An aspartate on a helix of the target, a HIT family protein, sits where two helices of a 93-residue minibinder come to rest. All structures and outcomes here are predictions from a structural model, plausible but never measured.

Target sequence: MTAFVLDKRLADSSSLIKDLGDVQLRLSNNALVTWFLIVPKVSVIEWFELDLEMQLRLNALINTLSRFLKEDLHVDKVNVATIGNVVSQMHIHVIGRKKDDFCWPDVVWGKSESQAYEAHQKDDLISSLLTLI

Starting binder: SEAMKIFRALSKSQREFTLRLARKNKMTPEELELYIEIAMKKYQRHMDFKAKNPGKPSSVWTDAQSNAIAARAALHKIQKLRAARSGGSSSSQ

In silico complex, binder last:
Amino acid sequence: MTAFVLDKRLADSSSLIKDLGDVQLRLSNNALVTWFLIVPKVSVIEWFELDLEMQLRLNALINTLSRFLKEDLHVDKVNVATIGNVVSQMHIHVIGRKKDDFCWPDVVWGKSESQAYEAHQKDDLISSLLTLI
Amino acid sequence: SEAMKIFRALSKSQREFTLRLARKNKMTPEELELYIEIAMKKYQRHMDFKAKNPGKPSSVWTDAQSNAIAARAALHKIQKLRAARSGGSSSSQ
């Protein structure tokens, strides 16, 4: 029996938006930018190792989150990446960027700045996403 | 009603958006009134937080972003209440 176990570092740094069965959608706890994590329940660590059905499912989720960021939240850019240098478990970042955010034009990876969501802000943001997924 | 007072105070574009959303989601008049009250309460709570924390970069949301998030969060609340009343029938997107 193969059970998926979310890496503790991802679990500790993010909050669950929704468990879709085969994928968890999560919100980074850092409120300085709107930062989603998509975590497929797989043992492979690289995008090219995913089967086609999973790639298509992840693409659809990336597009849904990107559209929300761009069209509803009016961000200037969406950053989409898989990194994995510290946490090798497969996860995809989808991040809303504004020209006045804390580190524009730098990427957010490797920055130490952080701020927690207020509980009501996190709850409302999560609830807003649940209308889309 | 309080919902009607809130609705009439909205801008023309906000009223049009609210009605389009209600139509798309097939809201009953009761659901629409509840939606309006919930969305305004959520939006006002965000604005109150920003007022208490002036100059903090942690207030990353513009007023427009706060409004969009409040509106969708209120919609989600209506969808949850609808599901609870119908014993599991859900409105689909």

That aspartate, D124, forms a salt bridge with K42 on binder helix 3, while I69 and A73 on helix 4 lie against it. Binder R72 pairs with another target aspartate, D72. Each design alters the template, the best binder so far.

If the S11P+P57S+S58E variant were made, would it lose grip on the target?

Result: No, its predicted grip tightens greatly, and it becomes the template. None of these loop positions holds a steady target contact before or after. Binder F17 and A68 newly meet target D72, so the benefit may be indirect.

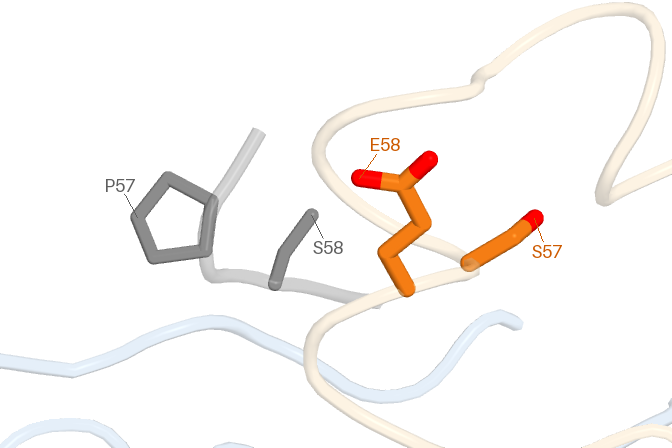
P57S and S58E, with the old binder overlaid on the new pose, old side chains gray and new ones orange; target residues, blue in close-ups, are too distant to appear. Each close-up shows one of several predicted models, with close polar atoms joined by dashes; some don't hold up in repeat predictions, and the text doesn't count them.

Does H46Q+S59K+R72V still hold onto the target as well as before?

Result: No, it is predicted to hold far less well, and no reliable pose emerges. In the template, H46 hydrogen-bonds to target D124, and R72 supplements its salt bridge with a hydrogen bond to target T131. Valine can supply neither of arginine's bonds, a plausible cost. Loop residue S59 only grazes the target.

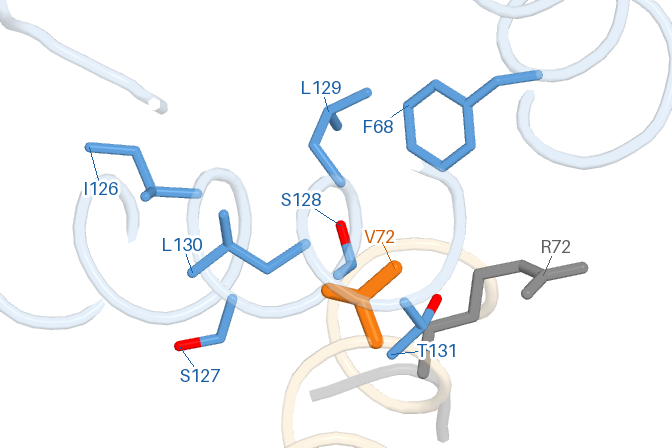
R72V, overlaid on the earlier pose, near target F68, S128 and T131.

Does R45G+K56Q+V60E leave the binder's affinity intact?

Result: No, predicted affinity drops sharply. Glycine gives up R45's contact with target H120 and may destabilize helix 3. In the binder's loop, Q56 lacks K56's backbone hydrogen bond to target Q115, and E60 finds no steady partner. New hydrogen bonds from binder S57 apparently cannot compensate.

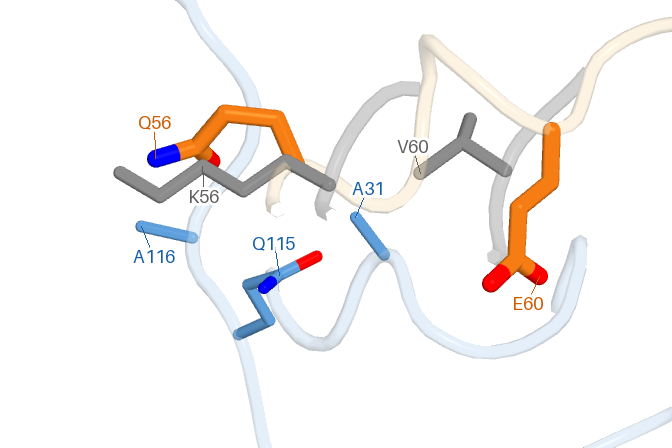
K56Q and V60E beside target A31, Q115 and A116.

In which direction does V60Y+I69H+R72W push binding?

Result: Steeply downward in the model, with no dependable pose. The template's I69 nestles against target L73, D124 and L125. Histidine may be too polar for the leucines, and tryptophan cannot reproduce R72's salt bridge. The loop tyrosine's share is unknown.

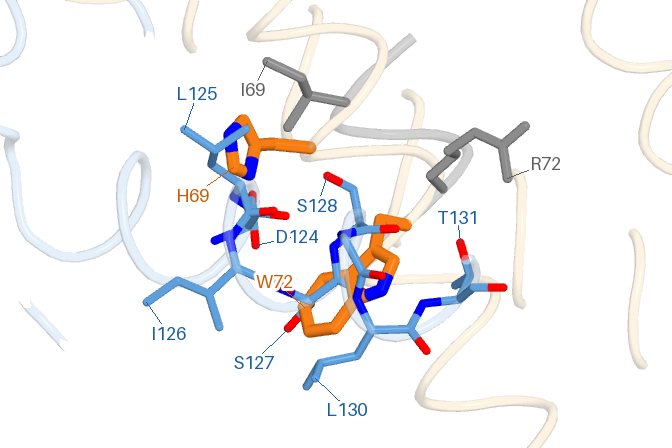
R72W and I69H, overlaid on the earlier pose, near target D124, L125 and S128.

If H46W+F49I were made, would it lose grip?

Result: Yes, its computed grip loosens greatly, and its placement is uncertain. The template's H46 and F49 together cover target E118, H120, Q121 and D124. Tryptophan may crowd this patch, while branched isoleucine lacks phenylalanine's flat face.

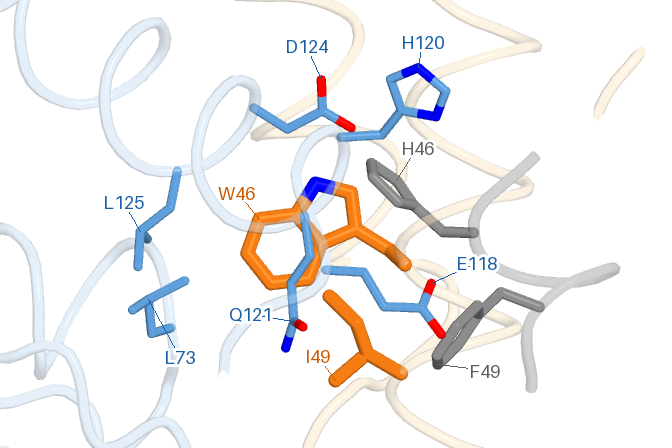
H46W and F49I with target E118, H120, Q121 and D124.

Does F49Y+A73L+Q79L hold on as well as the template?

Result: No, its predicted hold is much weaker. Binder Y49 adds a hydrogen bond to target E118, and the leucine replacing A73 reaches target S127 and S128, while L79 loses a faint touch on T131. Binder H46, however, loses target Q121 and D124, perhaps because added bulk shifts the helices.

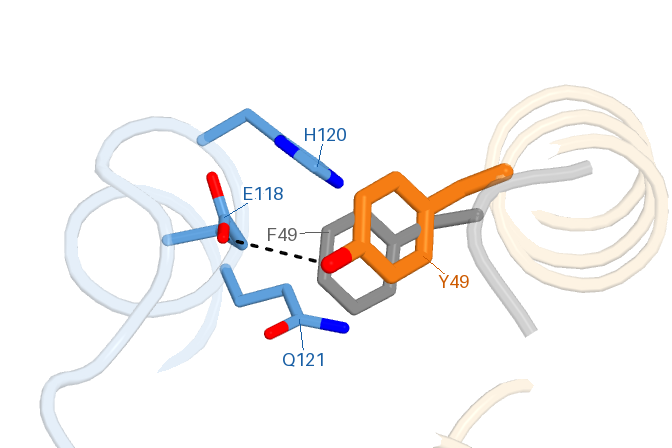
F49Y beside target E118, H120 and Q121.

Does R72S+L75F leave affinity intact?

Result: No, modelled affinity falls a long way. The template's R72 spans target F68, D72, S128, T131 and L132, whereas short serine reaches only S128. Despite its size, F75 loses the leucine's contact with target T131. Both losses may contribute.

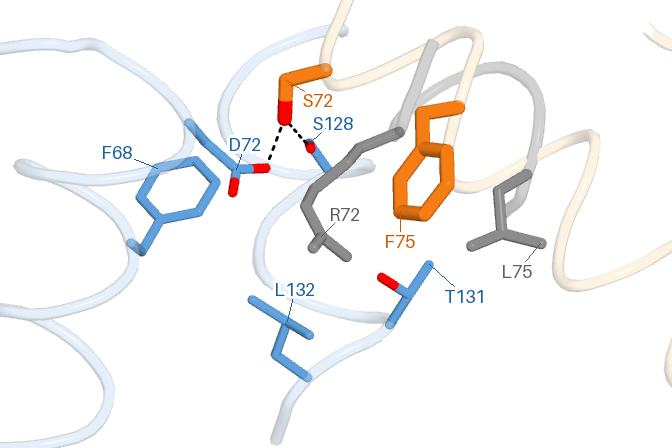
R72S and L75F with target F68, D72, S128 and T131.

Which way does H46F+F49L+A68M push binding?

Result: Far downward, by prediction. Binder F46 still lies against target Q121 and D124, but its ring cannot make histidine's hydrogen bond. L49 keeps only target E118. M68 gains target H74, yet binder R72 loses target F68 and its bond to T131, possibly through crowding.

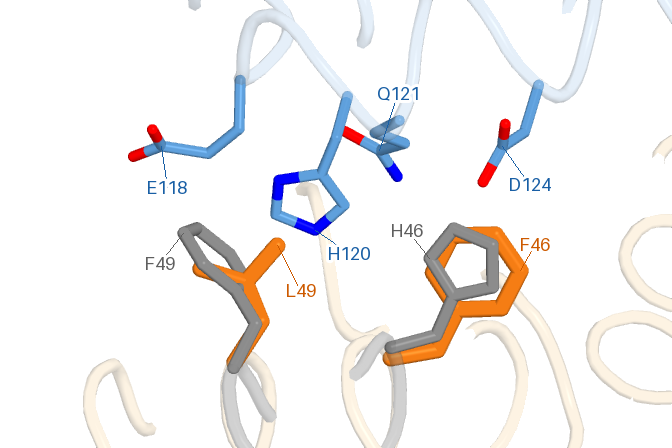
H46F and F49L beside target E118, H120, Q121 and D124.

Would an R45N+R72Q variant lose grip on the target?

Result: Yes, its expected grip is far looser, with no trustworthy pose. In the template, these arginines reach target H120 and D72, respectively. Shorter, neutral amides probably suit this acidic surface less well.

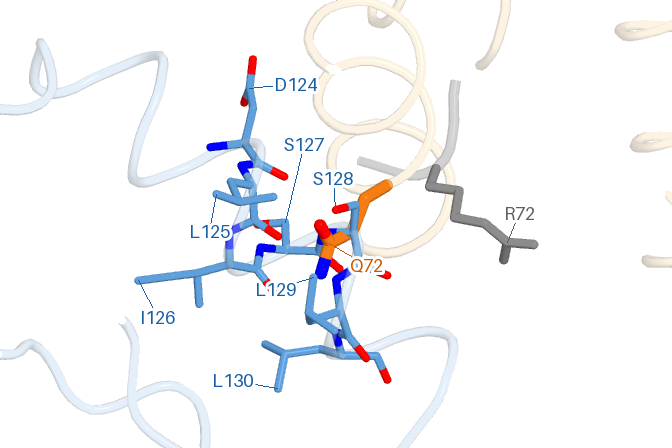
R72Q, overlaid on the earlier pose, near target D124, S127 and S128.

Does K42R+F49T+Q65D still hold on as well as before?

Result: Yes, about as well in the model, so the template stays. Binder R42 preserves the salt bridge to target D124, and T49 keeps target E118 and H120, hydrogen-bonding to the latter. D65 trades a hydrogen bond to the target's L73 backbone for one to H74 and a salt bridge with K98. Gains and losses seem to balance.

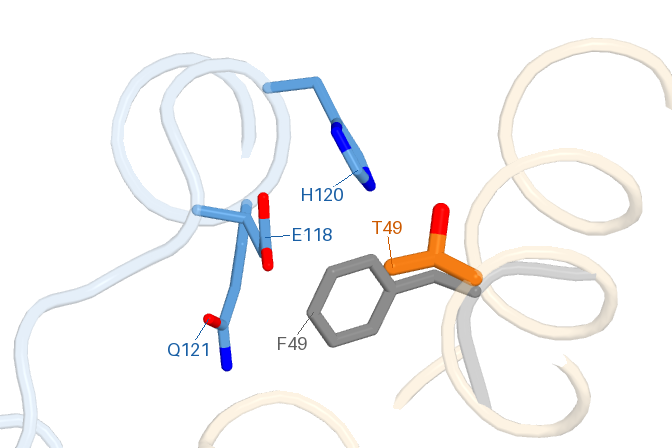
F49T beside target E118, H120 and Q121.

Does K42R+I69Y+Q79R leave affinity intact?

Result: No, computed affinity plunges, and the binder finds no convincing position. K42R appears in the previous, neutral design, and the template's Q79 only brushes target T131. Suspicion therefore falls on tyrosine, which may be too large for I69's place against the target leucines.

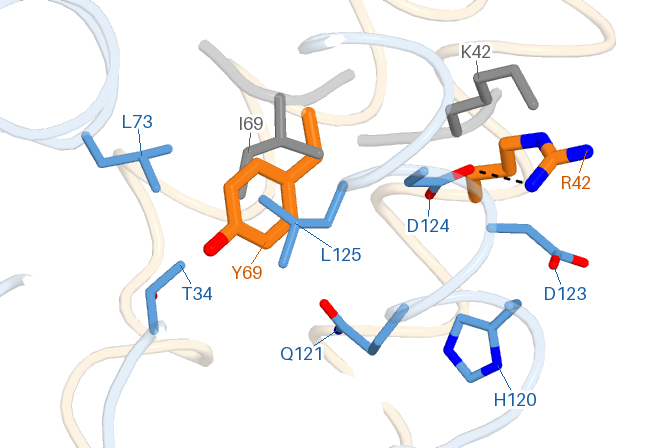
I69Y and K42R with target L73, D124 and L125.

In which direction does H46L+I69T move binding?

Result: Sharply downward in the prediction, leaving the pose unresolved. Leucine cannot replace H46's hydrogen bond to target D124, and threonine offers target L73 and L125 less hydrophobic surface than isoleucine does. Either could explain the fall.

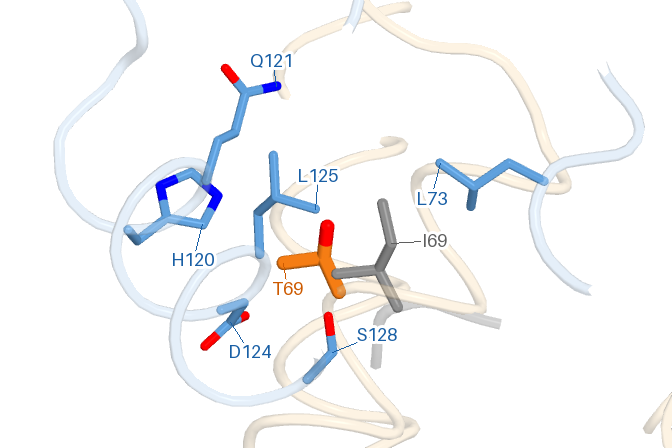
I69T, overlaid on the earlier pose, near target L73, D124 and L125.

If K56L+Q65F+R72T were made, would its grip slip?

Result: Yes, its modelled grip weakens greatly, and no clear pose remains. Phenylalanine cannot make Q65's hydrogen bond to the target's L73 backbone, and threonine lacks R72's reach and charge; both are likely costs. K56 bonds to target Q115 through backbone, so leucine's effect is harder to judge.

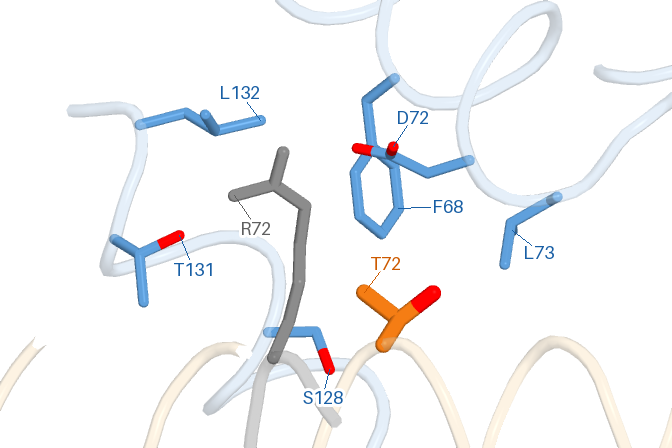
R72T with target F68, D72, S128 and T131.

Does Y35F+M47Q hold onto the target as well as before?

Result: Yes, and it is predicted to hold better, becoming the template. Neither helix 3 position steadily touches the target, before or after. Binder S57 and I69 gain backbone hydrogen bonds to target Q115 and S128, respectively. The binder may settle differently, but the contacts do not show why.

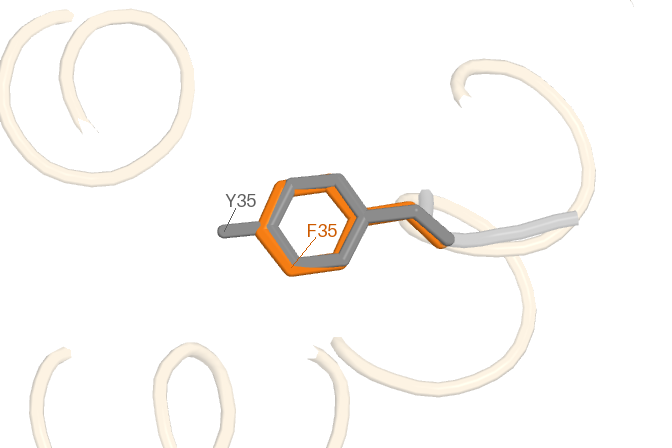
Y35F, with no target residue near enough to draw.

Does K42I+I69F leave affinity intact?

Result: No, expected affinity drops steeply, with no credible pose. Isoleucine removes the charge that pairs K42 with target D124, and a rigid ring may fit poorly where I69 meets target L73 and L125.

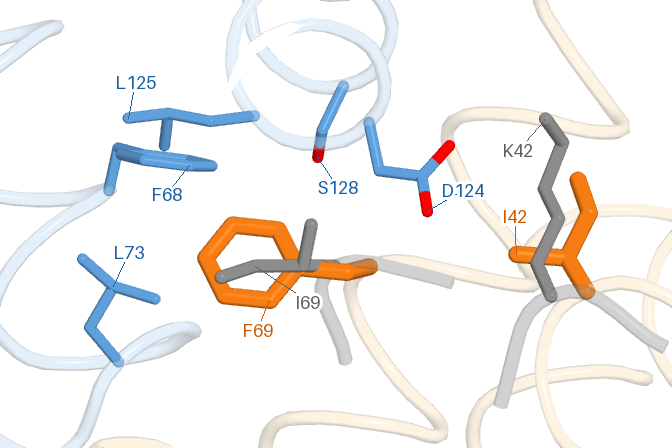
I69F and K42I with target L73, D124 and L125.

In which direction does K42R+H76S push binding?

Result: Strongly downward, as computed. Binder R42 keeps the salt bridge to target D124. H76 covers target S127, L130 and T131, but serine retains only S127, and binder I69 loses its bond to S128. The missing ring is the likelier cause, though it is not tested alone.

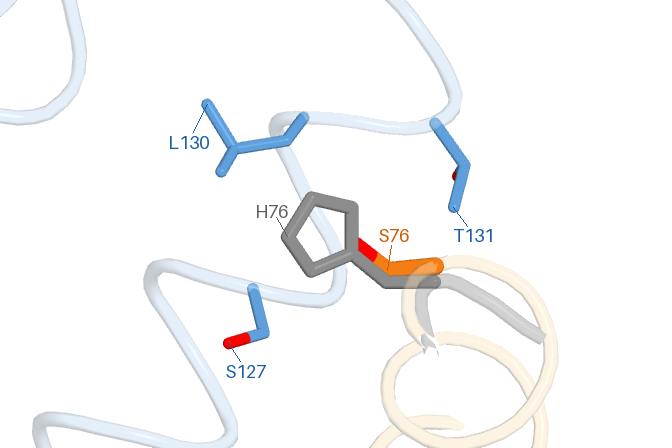
H76S beside target S127, L130 and T131.

The best design carries S11P+Y35F+M47Q+P57S+S58E and is predicted to bind far better than the start, with a confidently modelled interface.

Final binder: SEAMKIFRALPKSQREFTLRLARKNKMTPEELELFIEIAMKKYQRHQDFKAKNPGKSESVWTDAQSNAIAARAALHKIQKLRAARSGGSSSSQ

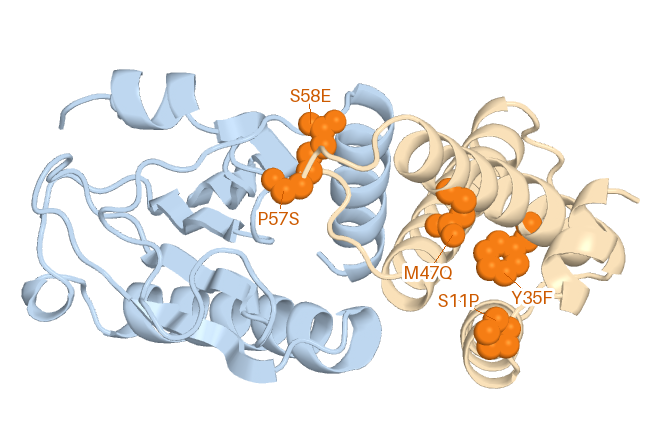
The final complex, with the target pale blue, the binder pale orange and side chains that differ from the start as orange spheres.

On binder helix 3, the predictions favor a positive charge at 42 and a hydrogen-bonding histidine at 46, both facing target D124. Position 49 covers target E118 and H120 with phenylalanine, though threonine is tolerated in one combination. On helix 4, they favor isoleucine at 69 against target L73 and L125, arginine at 72 bridging target D72 and T131, and histidine at 76 along target S127, L130 and T131.

Because changes always come in groups, these preferences are inferences. Designs that replace R72, put rings or polar groups at 69, substitute H46 or shrink H76 all fare much worse. The predicted gains come from keeping those contacts while varying loop and helix positions that have no steady hold on the target.